A minibinder for a Flavonifractor plautii recombinase domain

The site posed a problem of mixed chemistry: aliphatic and aromatic side chains lay among charged and polar groups, so a binder had to cover nonpolar surface without stranding groups that need hydrogen-bond partners. The target was a resolvase/invertase-type recombinase catalytic domain-containing protein from Flavonifractor plautii, possibly one domain of it. All structures and shifts in binding were computed, and none was checked by experiment.

Target sequence: MRDKKNRLRVAIYMRVAQKEQCEEAVTAMKSQEAVLEQITQNSGNVIVGRFEDYGSGIDYRRPGLCAALEMVKSGQADALLMKNENRLGRNVSENLRLVAALRKTGRRIFFADNLIW

Starting 89-residue binder: SLSPYAQRLLELLEQPEPDAEEADRLLEEAARNDPDPRVRRRAARTRARLRRLRARAERARRDPAALERIRIRMFRILQAFIFPLEFHQ

Computed backbone of the complex, before any changes:
């Protein structure tokens, strides 16, 4: 269990592929959020921001993602957490570039699907 | 804080082309010595996967596109092993 001085301040990011916010899409969004909250709490970390997008992962200039990245890049959060790499985007090489760029600044990005044990 | 082997693995991932032999040694150390048996099992599996990919890369030395896909996969497999250690530390 992480003690208070090593606690990460986490921004969580959710995305569903449906652009319209129908009941099914909103439910899927809330389900992602609940999982990310539970994983963050179980690890002794704290949530400092919540961001979401409705739409495809092709365009990386999504408002929710951009806001989440800005919170992390500015130092208001230590790390960005989302369900998996597909939530970040559909381009594997671009995802790797984004992860590396954040880490160069001392920030982090994590994928909840890889955090299960 | 992270153990010495875990910090070294993170440093390797920051390099443009991580040293595959050093990653293998560090994963062996993790598989033997990490106090958490779940981490030990994950390290052993990760090592085995990387060794298979390295063998595939050797067989594909004359195919640059295949080599690039394999390099990307090896990088992602290492991330999937080590990033959880950072998050849960």
């Amino acid at each position: 269990m992480r003690d208070k001085k090593n606690r990460l301040r986490v921004a969580i990011y959710m995305r569903v592929a449906q652009k319209e916010q129908c009941e099914e899409a909103v439910t899927a969004m809330k389900s992602q959020e609940a999982v990310l909250e539970q994983i963050t709490q179980n690890s002794g970390n704290v949530i400092v921001g919540r961001f979401e997008d409705y739409g495809s992962g092709i365009d990386y200039r999504r408002p929710g993602l951009c806001a989440a990245l800005e919170m992390v890049k500015s130092g208001q959060a230590d790390a960005l957490l989302m369900k998996n790499e597909n939530r970040l985007g559909r381009n594997v090489s671009e995802n790797l570039r984004l992860v590396a760029a954040l880490r160069k600044t001392g920030r982090r990005i994590f994928f909840a699907d890889n955090l299960i044990w | 804080s992270l153990s010495p082997y875990a910090q070294r693995l993170l440093e390797l991932l920051e390099q443009p082309e991580p040293d595959a032999e050093e990653a293998d040694r560090l994963l062996e150390e993790a598989a033997r010595n990490d106090p958490d048996p779940r981490v030990r099992r994950r390290a052993a599996r990760t090592r085995a996967r990387l060794r298979r990919l390295r063998a595939r890369a050797e067989r594909a030395r004359r195919d640059p596109a295949a080599l690039e896909r394999i390099r990307i996969r090896m990088f992602r497999i290492l991330q999937a092993f080590i990033f959880p250690l950072e998050f849960h530390q």

Each trial made two swaps in the incumbent, the best design up to that point. Swapped residues belong to the binder, and the partners they touch belong to the target.

Trial 1 made A80V and L85Q in the binder's fourth helix, which supplied most of the interface. Ala80 had grazed the target's Asn114, and Leu85 had rested on Trp117. The pair was expected to reduce affinity greatly. No reliable binding pose emerged, so contacts offered no explanation.

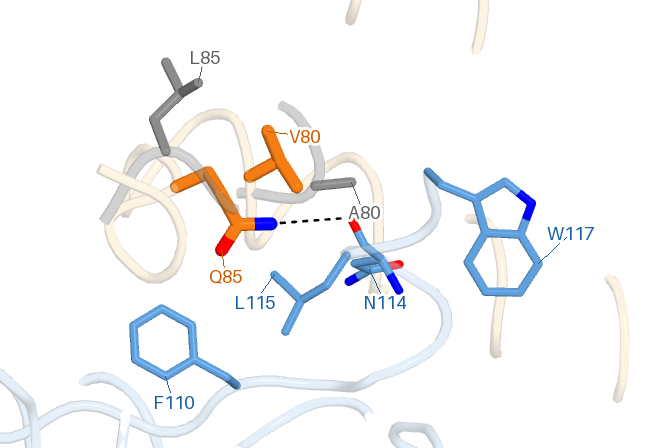
L85Q and A80V near the target's Trp117 and Asn114, with old side chains gray, new ones orange and target residues blue. Dashes in these pictures mark polar contacts in a single prediction; the description keeps to bonds found in a majority of the models.

Trial 2 combined F87L and Q89K. Phe87 had packed against Ile39, Ser43, Phe110 and Leu115, whereas Gln89 only brushed Arg2. A large drop in affinity was expected, again without a dependable pose. Leucine may have been too small to replace the ring.

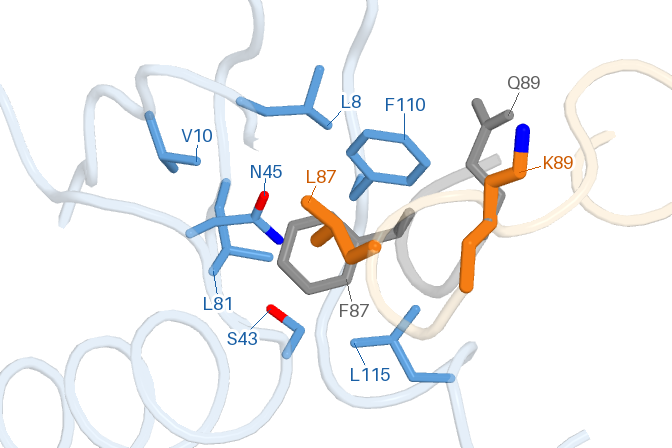
F87L and Q89K, with the target's Ser43, Phe110 and Leu115.

Trial 3 introduced F83I and L85M. Phe83 had lain against Val99, Arg103 and Phe110, and Leu85 against Trp117. These swaps were expected to reduce affinity sharply. Ile83 lost Val99 and Met85 found no stable partner, so thinner packing was a possible cause.

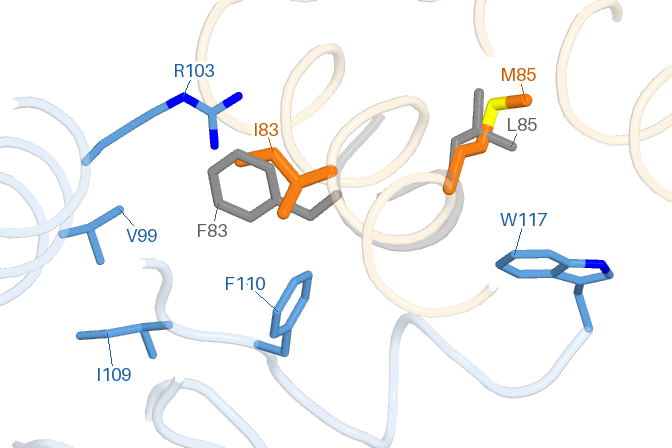
F83I and L85M, with the target's Val99, Phe110 and Trp117.

In trial 4, A80Y and L85F placed rings where alanine had skimmed Asn114 and leucine had met Trp117. Affinity was expected to fall steeply. The variant could not be placed with confidence, leaving crowding only a conjecture.

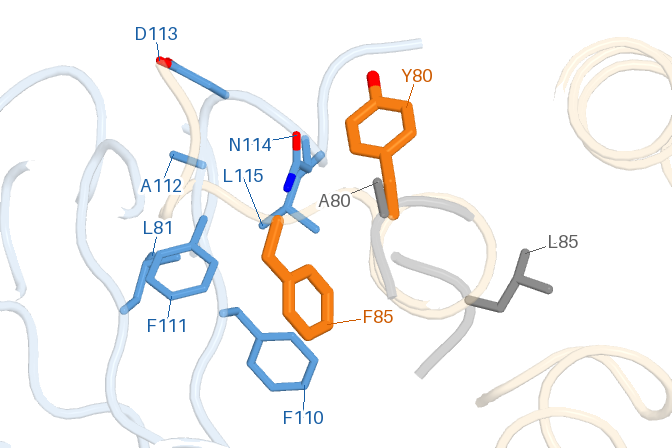
A80Y and L85F overlaid on the incumbent's pose, near the target's Asn114 and Leu115.

Trial 5 paired F83A, at the ring covering Val99, Arg103 and Phe110, with H88E. His88 had hydrogen-bonded to Ser43, Trp117 and the Leu115 backbone. Affinity was expected to stay about level, and the incumbent stood. Ala83 kept only Phe110, and Glu88 made glancing contacts. Neither original ring seemed essential, which cast suspicion on L85M in trial 3.

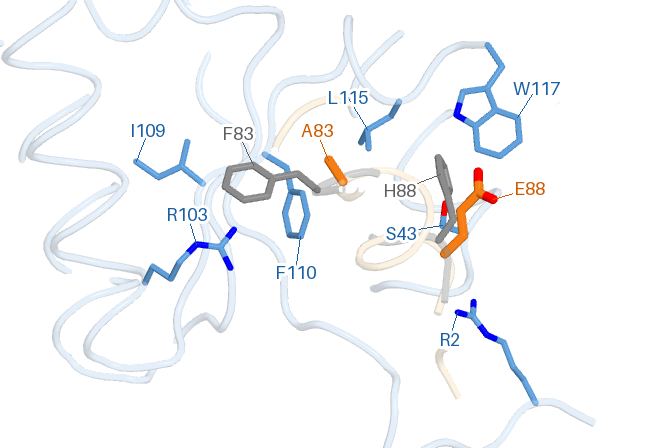
H88E and F83A, with the target's Ser43, Phe110 and Trp117.

Trial 6 made R76W and L85I. Arg76 had formed a salt bridge with the target's Glu85 and touched Val92, while the binder's Leu85 lay on Trp117. The combination was expected to reduce affinity. Trp76 spread over a patch including Leu96, Val99 and Phe111, but that apparently did not repay the lost salt bridge and the disengagement of Ile85.

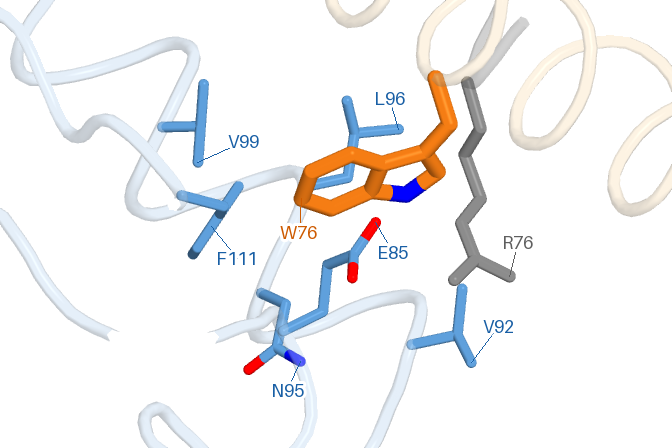
R76W, with the target's Glu85, Leu96, Val99 and Phe111.

Trial 7 brought F75Y and F83Q. Phe75 had packed on Leu96, and Phe83 on Val99, Arg103 and Phe110. The pair was expected to enhance affinity greatly and entered the incumbent. Tyr75 stayed on Leu96. Gln83 kept Phe110 and hydrogen-bonded to Asn114 and the backbone of Ile109 and Phe111. Its amide, both donor and acceptor, probably satisfied strand groups that a phenyl ring could not, although the two swaps were not separated.

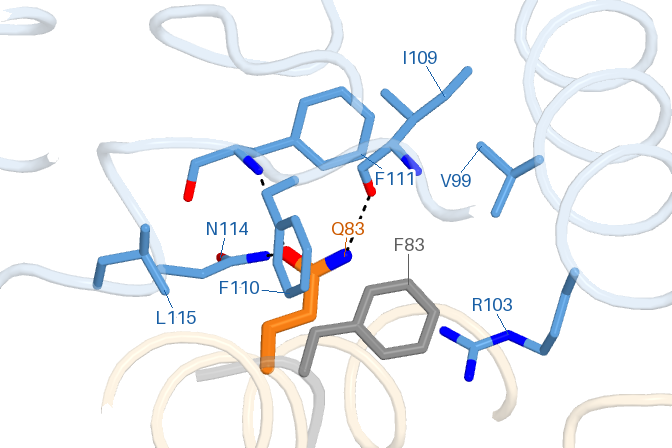
F83Q, with the target's Ile109, Phe110, Phe111 and Asn114.

Trial 8 tested R38W and Q83L. Arg38, in the third helix, had lightly touched Trp117, and Gln83 held its bonds to the strand and Asn114. A large reduction in affinity was expected. Trp38 packed on Trp117, but Leu83 retained only Phe110, suggesting that nonpolar bulk could not replace the amide.

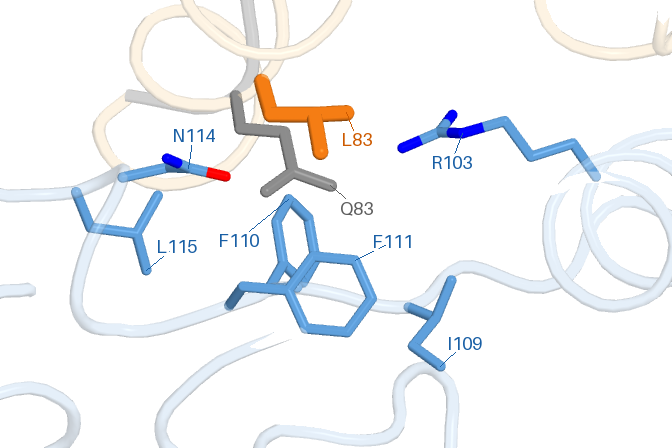
Q83L, with the target's Ile109, Phe110, Phe111 and Asn114.

Trial 9 applied I72D and Q79N. Ile72 had touched Val92, and Gln79 had only skirted Val99, Arg103 and Phe111. Together they were expected to enhance affinity, and both were kept. Asp72 lay against Leu96, while Asn79 hydrogen-bonded to Arg103. The shorter amide may have been better placed to meet that arginine.

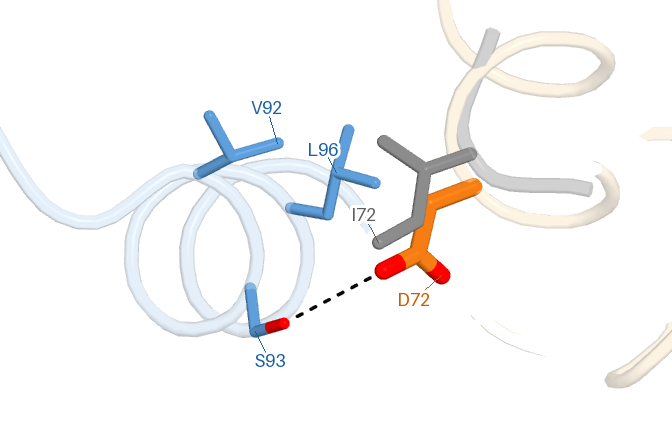
I72D, with the target's Val92, Ser93 and Leu96.

Trial 10 made L10P and N79A. Leu10, in the first helix, had grazed Arg103 and Arg108, and Asn79 had bonded to Arg103. This variant was expected to reduce affinity. Pro10 remained peripheral and Ala79 lost contact. Either the missing hydrogen bond or proline's strain on the helix could have been responsible.

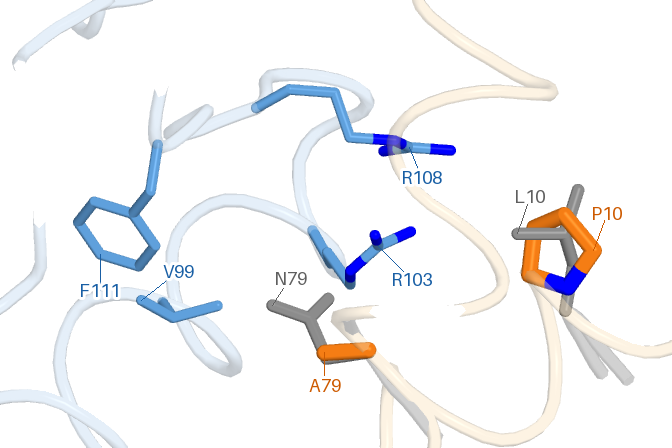
L10P and N79A, with the target's Arg103 and Arg108.

In trial 11, D72I and Q83F restored two starting residues, replacing the aspartate on Leu96 and the glutamine bonded to the strand. The expected reduction in affinity was large. Ile72 still touched Leu96, and Phe83 packed on Phe110 and Phe111 without hydrogen bonds. Since Tyr75 remained, the result pointed to Gln83 as the likelier source of the gain in trial 7.

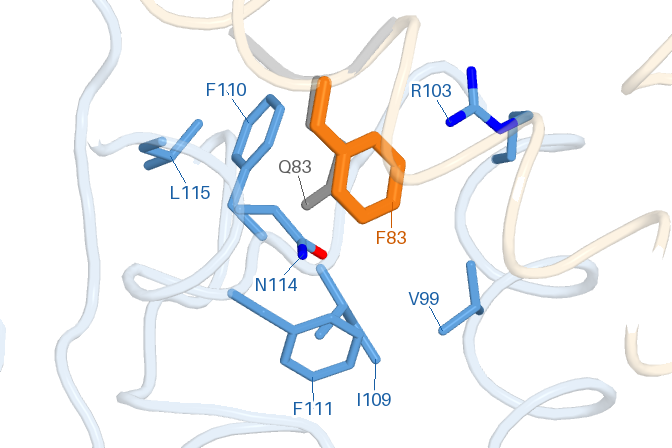
Q83F, with the target's Ile109, Phe110, Phe111 and Asn114.

Trial 12 joined L10W, at the fringe of Arg103 and Arg108, with F87Y, at the ring seated among Ile39, Thr40, Ser43, Phe110 and Leu115. The swaps were expected to reduce affinity. Trp10 reached Val99, Ala100 and Arg103, while the binder's Leu13 and Glu14 lost Arg103. Tyr87 hydrogen-bonded to Asn45 and the Ile39 backbone but left Thr40. The new contacts may simply have displaced better ones.

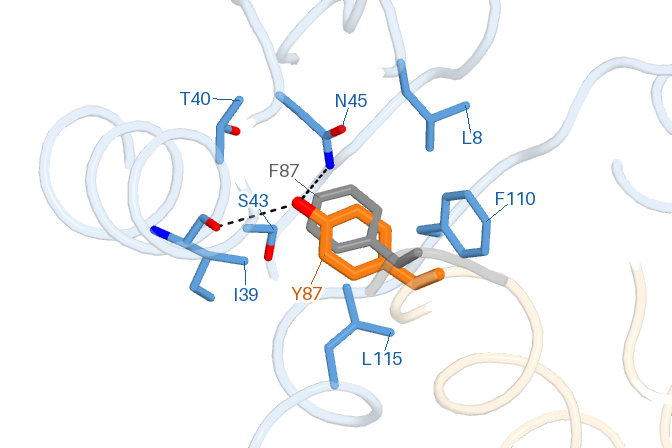
F87Y, with the target's Ile39, Thr40, Asn45 and Phe110.

Trial 13 introduced D72Q and H88S. Asp72 had touched Leu96, and His88 had bonded to Ser43 and the Leu115 backbone. No appreciable change in affinity was expected, and neither swap was kept. Gln72 retained Leu96 and bonded to Ser93, whereas Ser88 made only faint contacts. The effects were presumably small or offsetting.

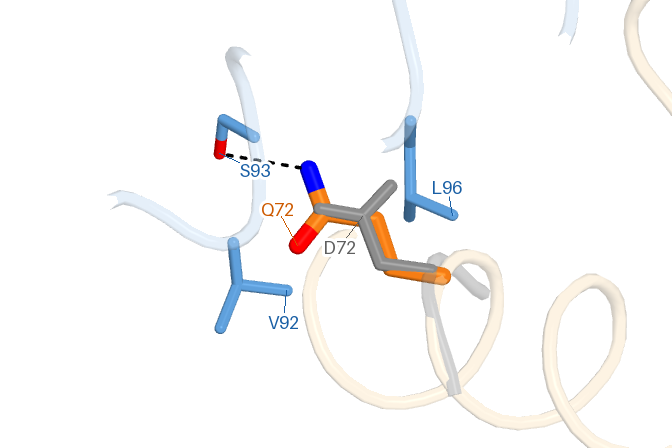
D72Q, with the target's Val92, Ser93 and Leu96.

Trial 14 replaced the same two residues, with the same prior contacts, through D72M and H88T. Expected affinity was essentially unchanged, and the incumbent stayed. Met72 packed on Ser93 and Leu96, and Thr88 bonded through its backbone to Arg2. Position 72 thus seemed not to require a charge.

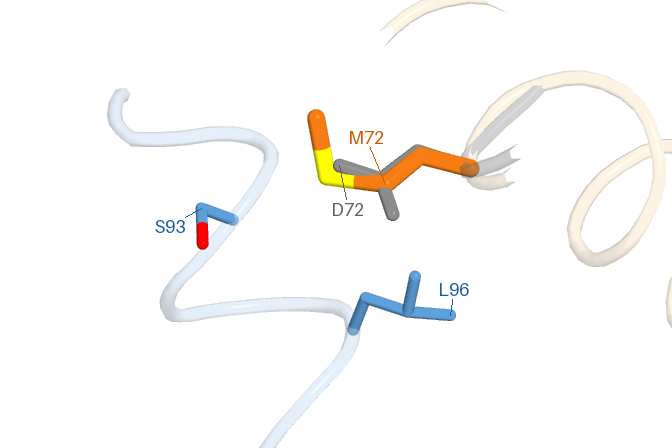
D72M, with the target's Ser93 and Leu96.

Trial 15 combined R42M, where the third helix had rested on Trp117, with Q83H, at the amide bonded to the strand and Asn114. The pair was expected to reduce affinity substantially. Met42 kept Trp117. His83 touched Phe110 and bonded to Arg103 instead of the strand, so polarity alone appeared insufficient without glutamine's geometry.

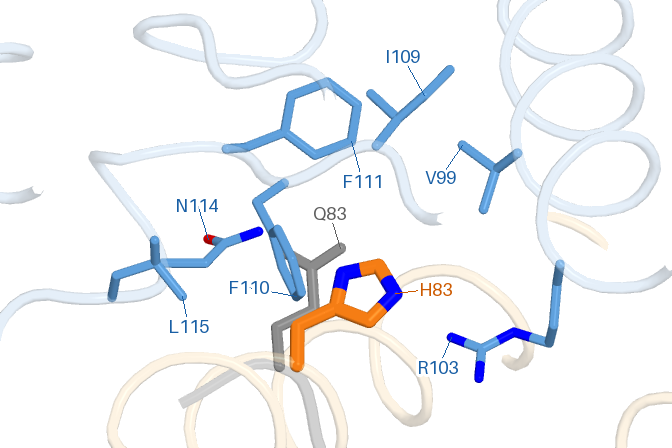
Q83H, with the target's Arg103, Ile109, Phe111 and Asn114.

Trial 16 made L10E and E11R. Leu10 had brushed Arg103 and Arg108, and Glu11 had no lasting partner. These swaps were expected to enhance affinity and were carried forward. Glu10 formed a salt bridge with Arg108, while Arg11 stayed clear of the target. Charge pairing was the likely reason, though an indirect effect of Arg11 remained possible.

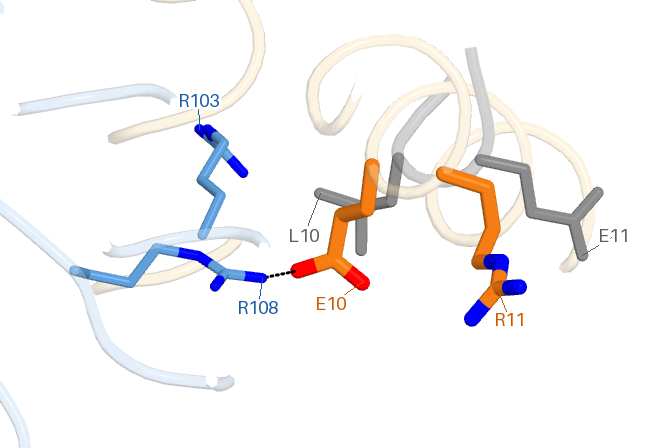
L10E and E11R, with the target's Arg103 and Arg108.

Trial 17 paired D72M with H88N. In this incumbent, Asp72 touched Val92 and Leu96 and bonded to Ser93, while His88 engaged Ser43, Leu115 and Trp117. Affinity was expected to hold roughly steady, and the swaps were set aside. Met72 packed on Ser93 and Leu96, and Asn88 kept the Ser43 bond, again suggesting tolerance at both positions.

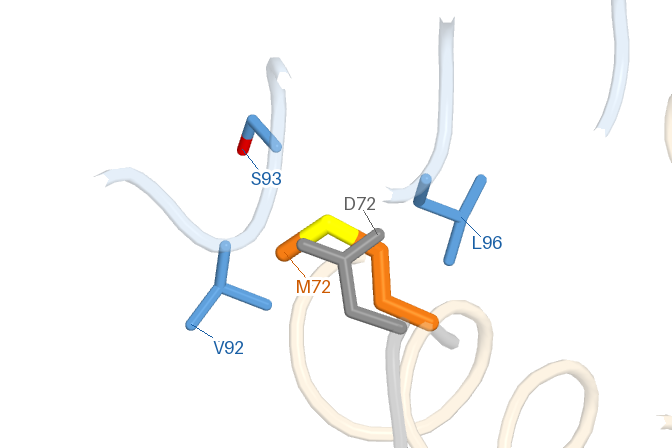
D72M, with the target's Val92, Ser93 and Leu96.

The best design overall came from trial 16 and carried L10E, E11R, I72D, F75Y, Q79N and F83Q. Its interface was modelled with confidence, and it was expected to bind far more tightly than the starting design.

Final sequence: SLSPYAQRLERLLEQPEPDAEEADRLLEEAARNDPDPRVRRRAARTRARLRRLRARAERARRDPAALERIRDRMYRILNAFIQPLEFHQ

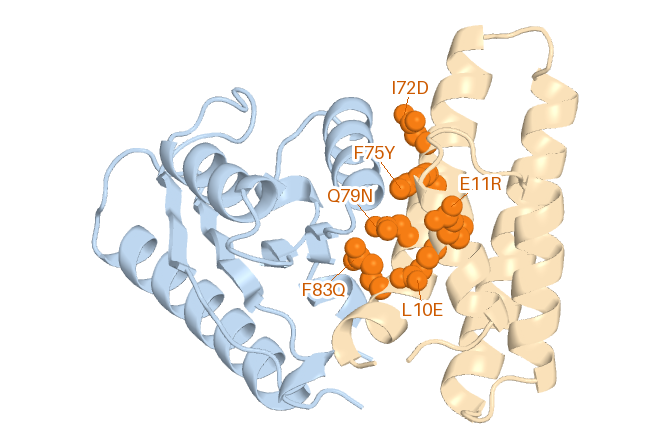
The final complex, with the target pale blue, the binder pale orange and side chains that differ from the start as orange spheres.

The predictions favored a fourth helix that matched polar groups as well as covering nonpolar ones. The clearest preference was for glutamine at binder position 83, bonding to the target's Asn114 and the backbone of Ile109 and Phe111. They also favored Asn79 facing the target's Arg103, acidic side chains at binder positions 10 and 86 facing Arg108, and Arg76 opposite the target's Glu85. The main nonpolar contacts came from the binder's Phe87, against Ile39, Phe110 and Leu115, and Tyr75, over Leu96, Val99 and Ala100. Positions 72 and 88 accepted varied side chains.

The predictions argued against replacing Gln83 with leucine, phenylalanine or histidine, altering Phe87, or adding tryptophan merely to enlarge contact. Every variant that changed the binder's Leu85 also lost ground, although that residue was not a steady contact in the final model. Because all swaps came in pairs, each of these preferences remained an inference.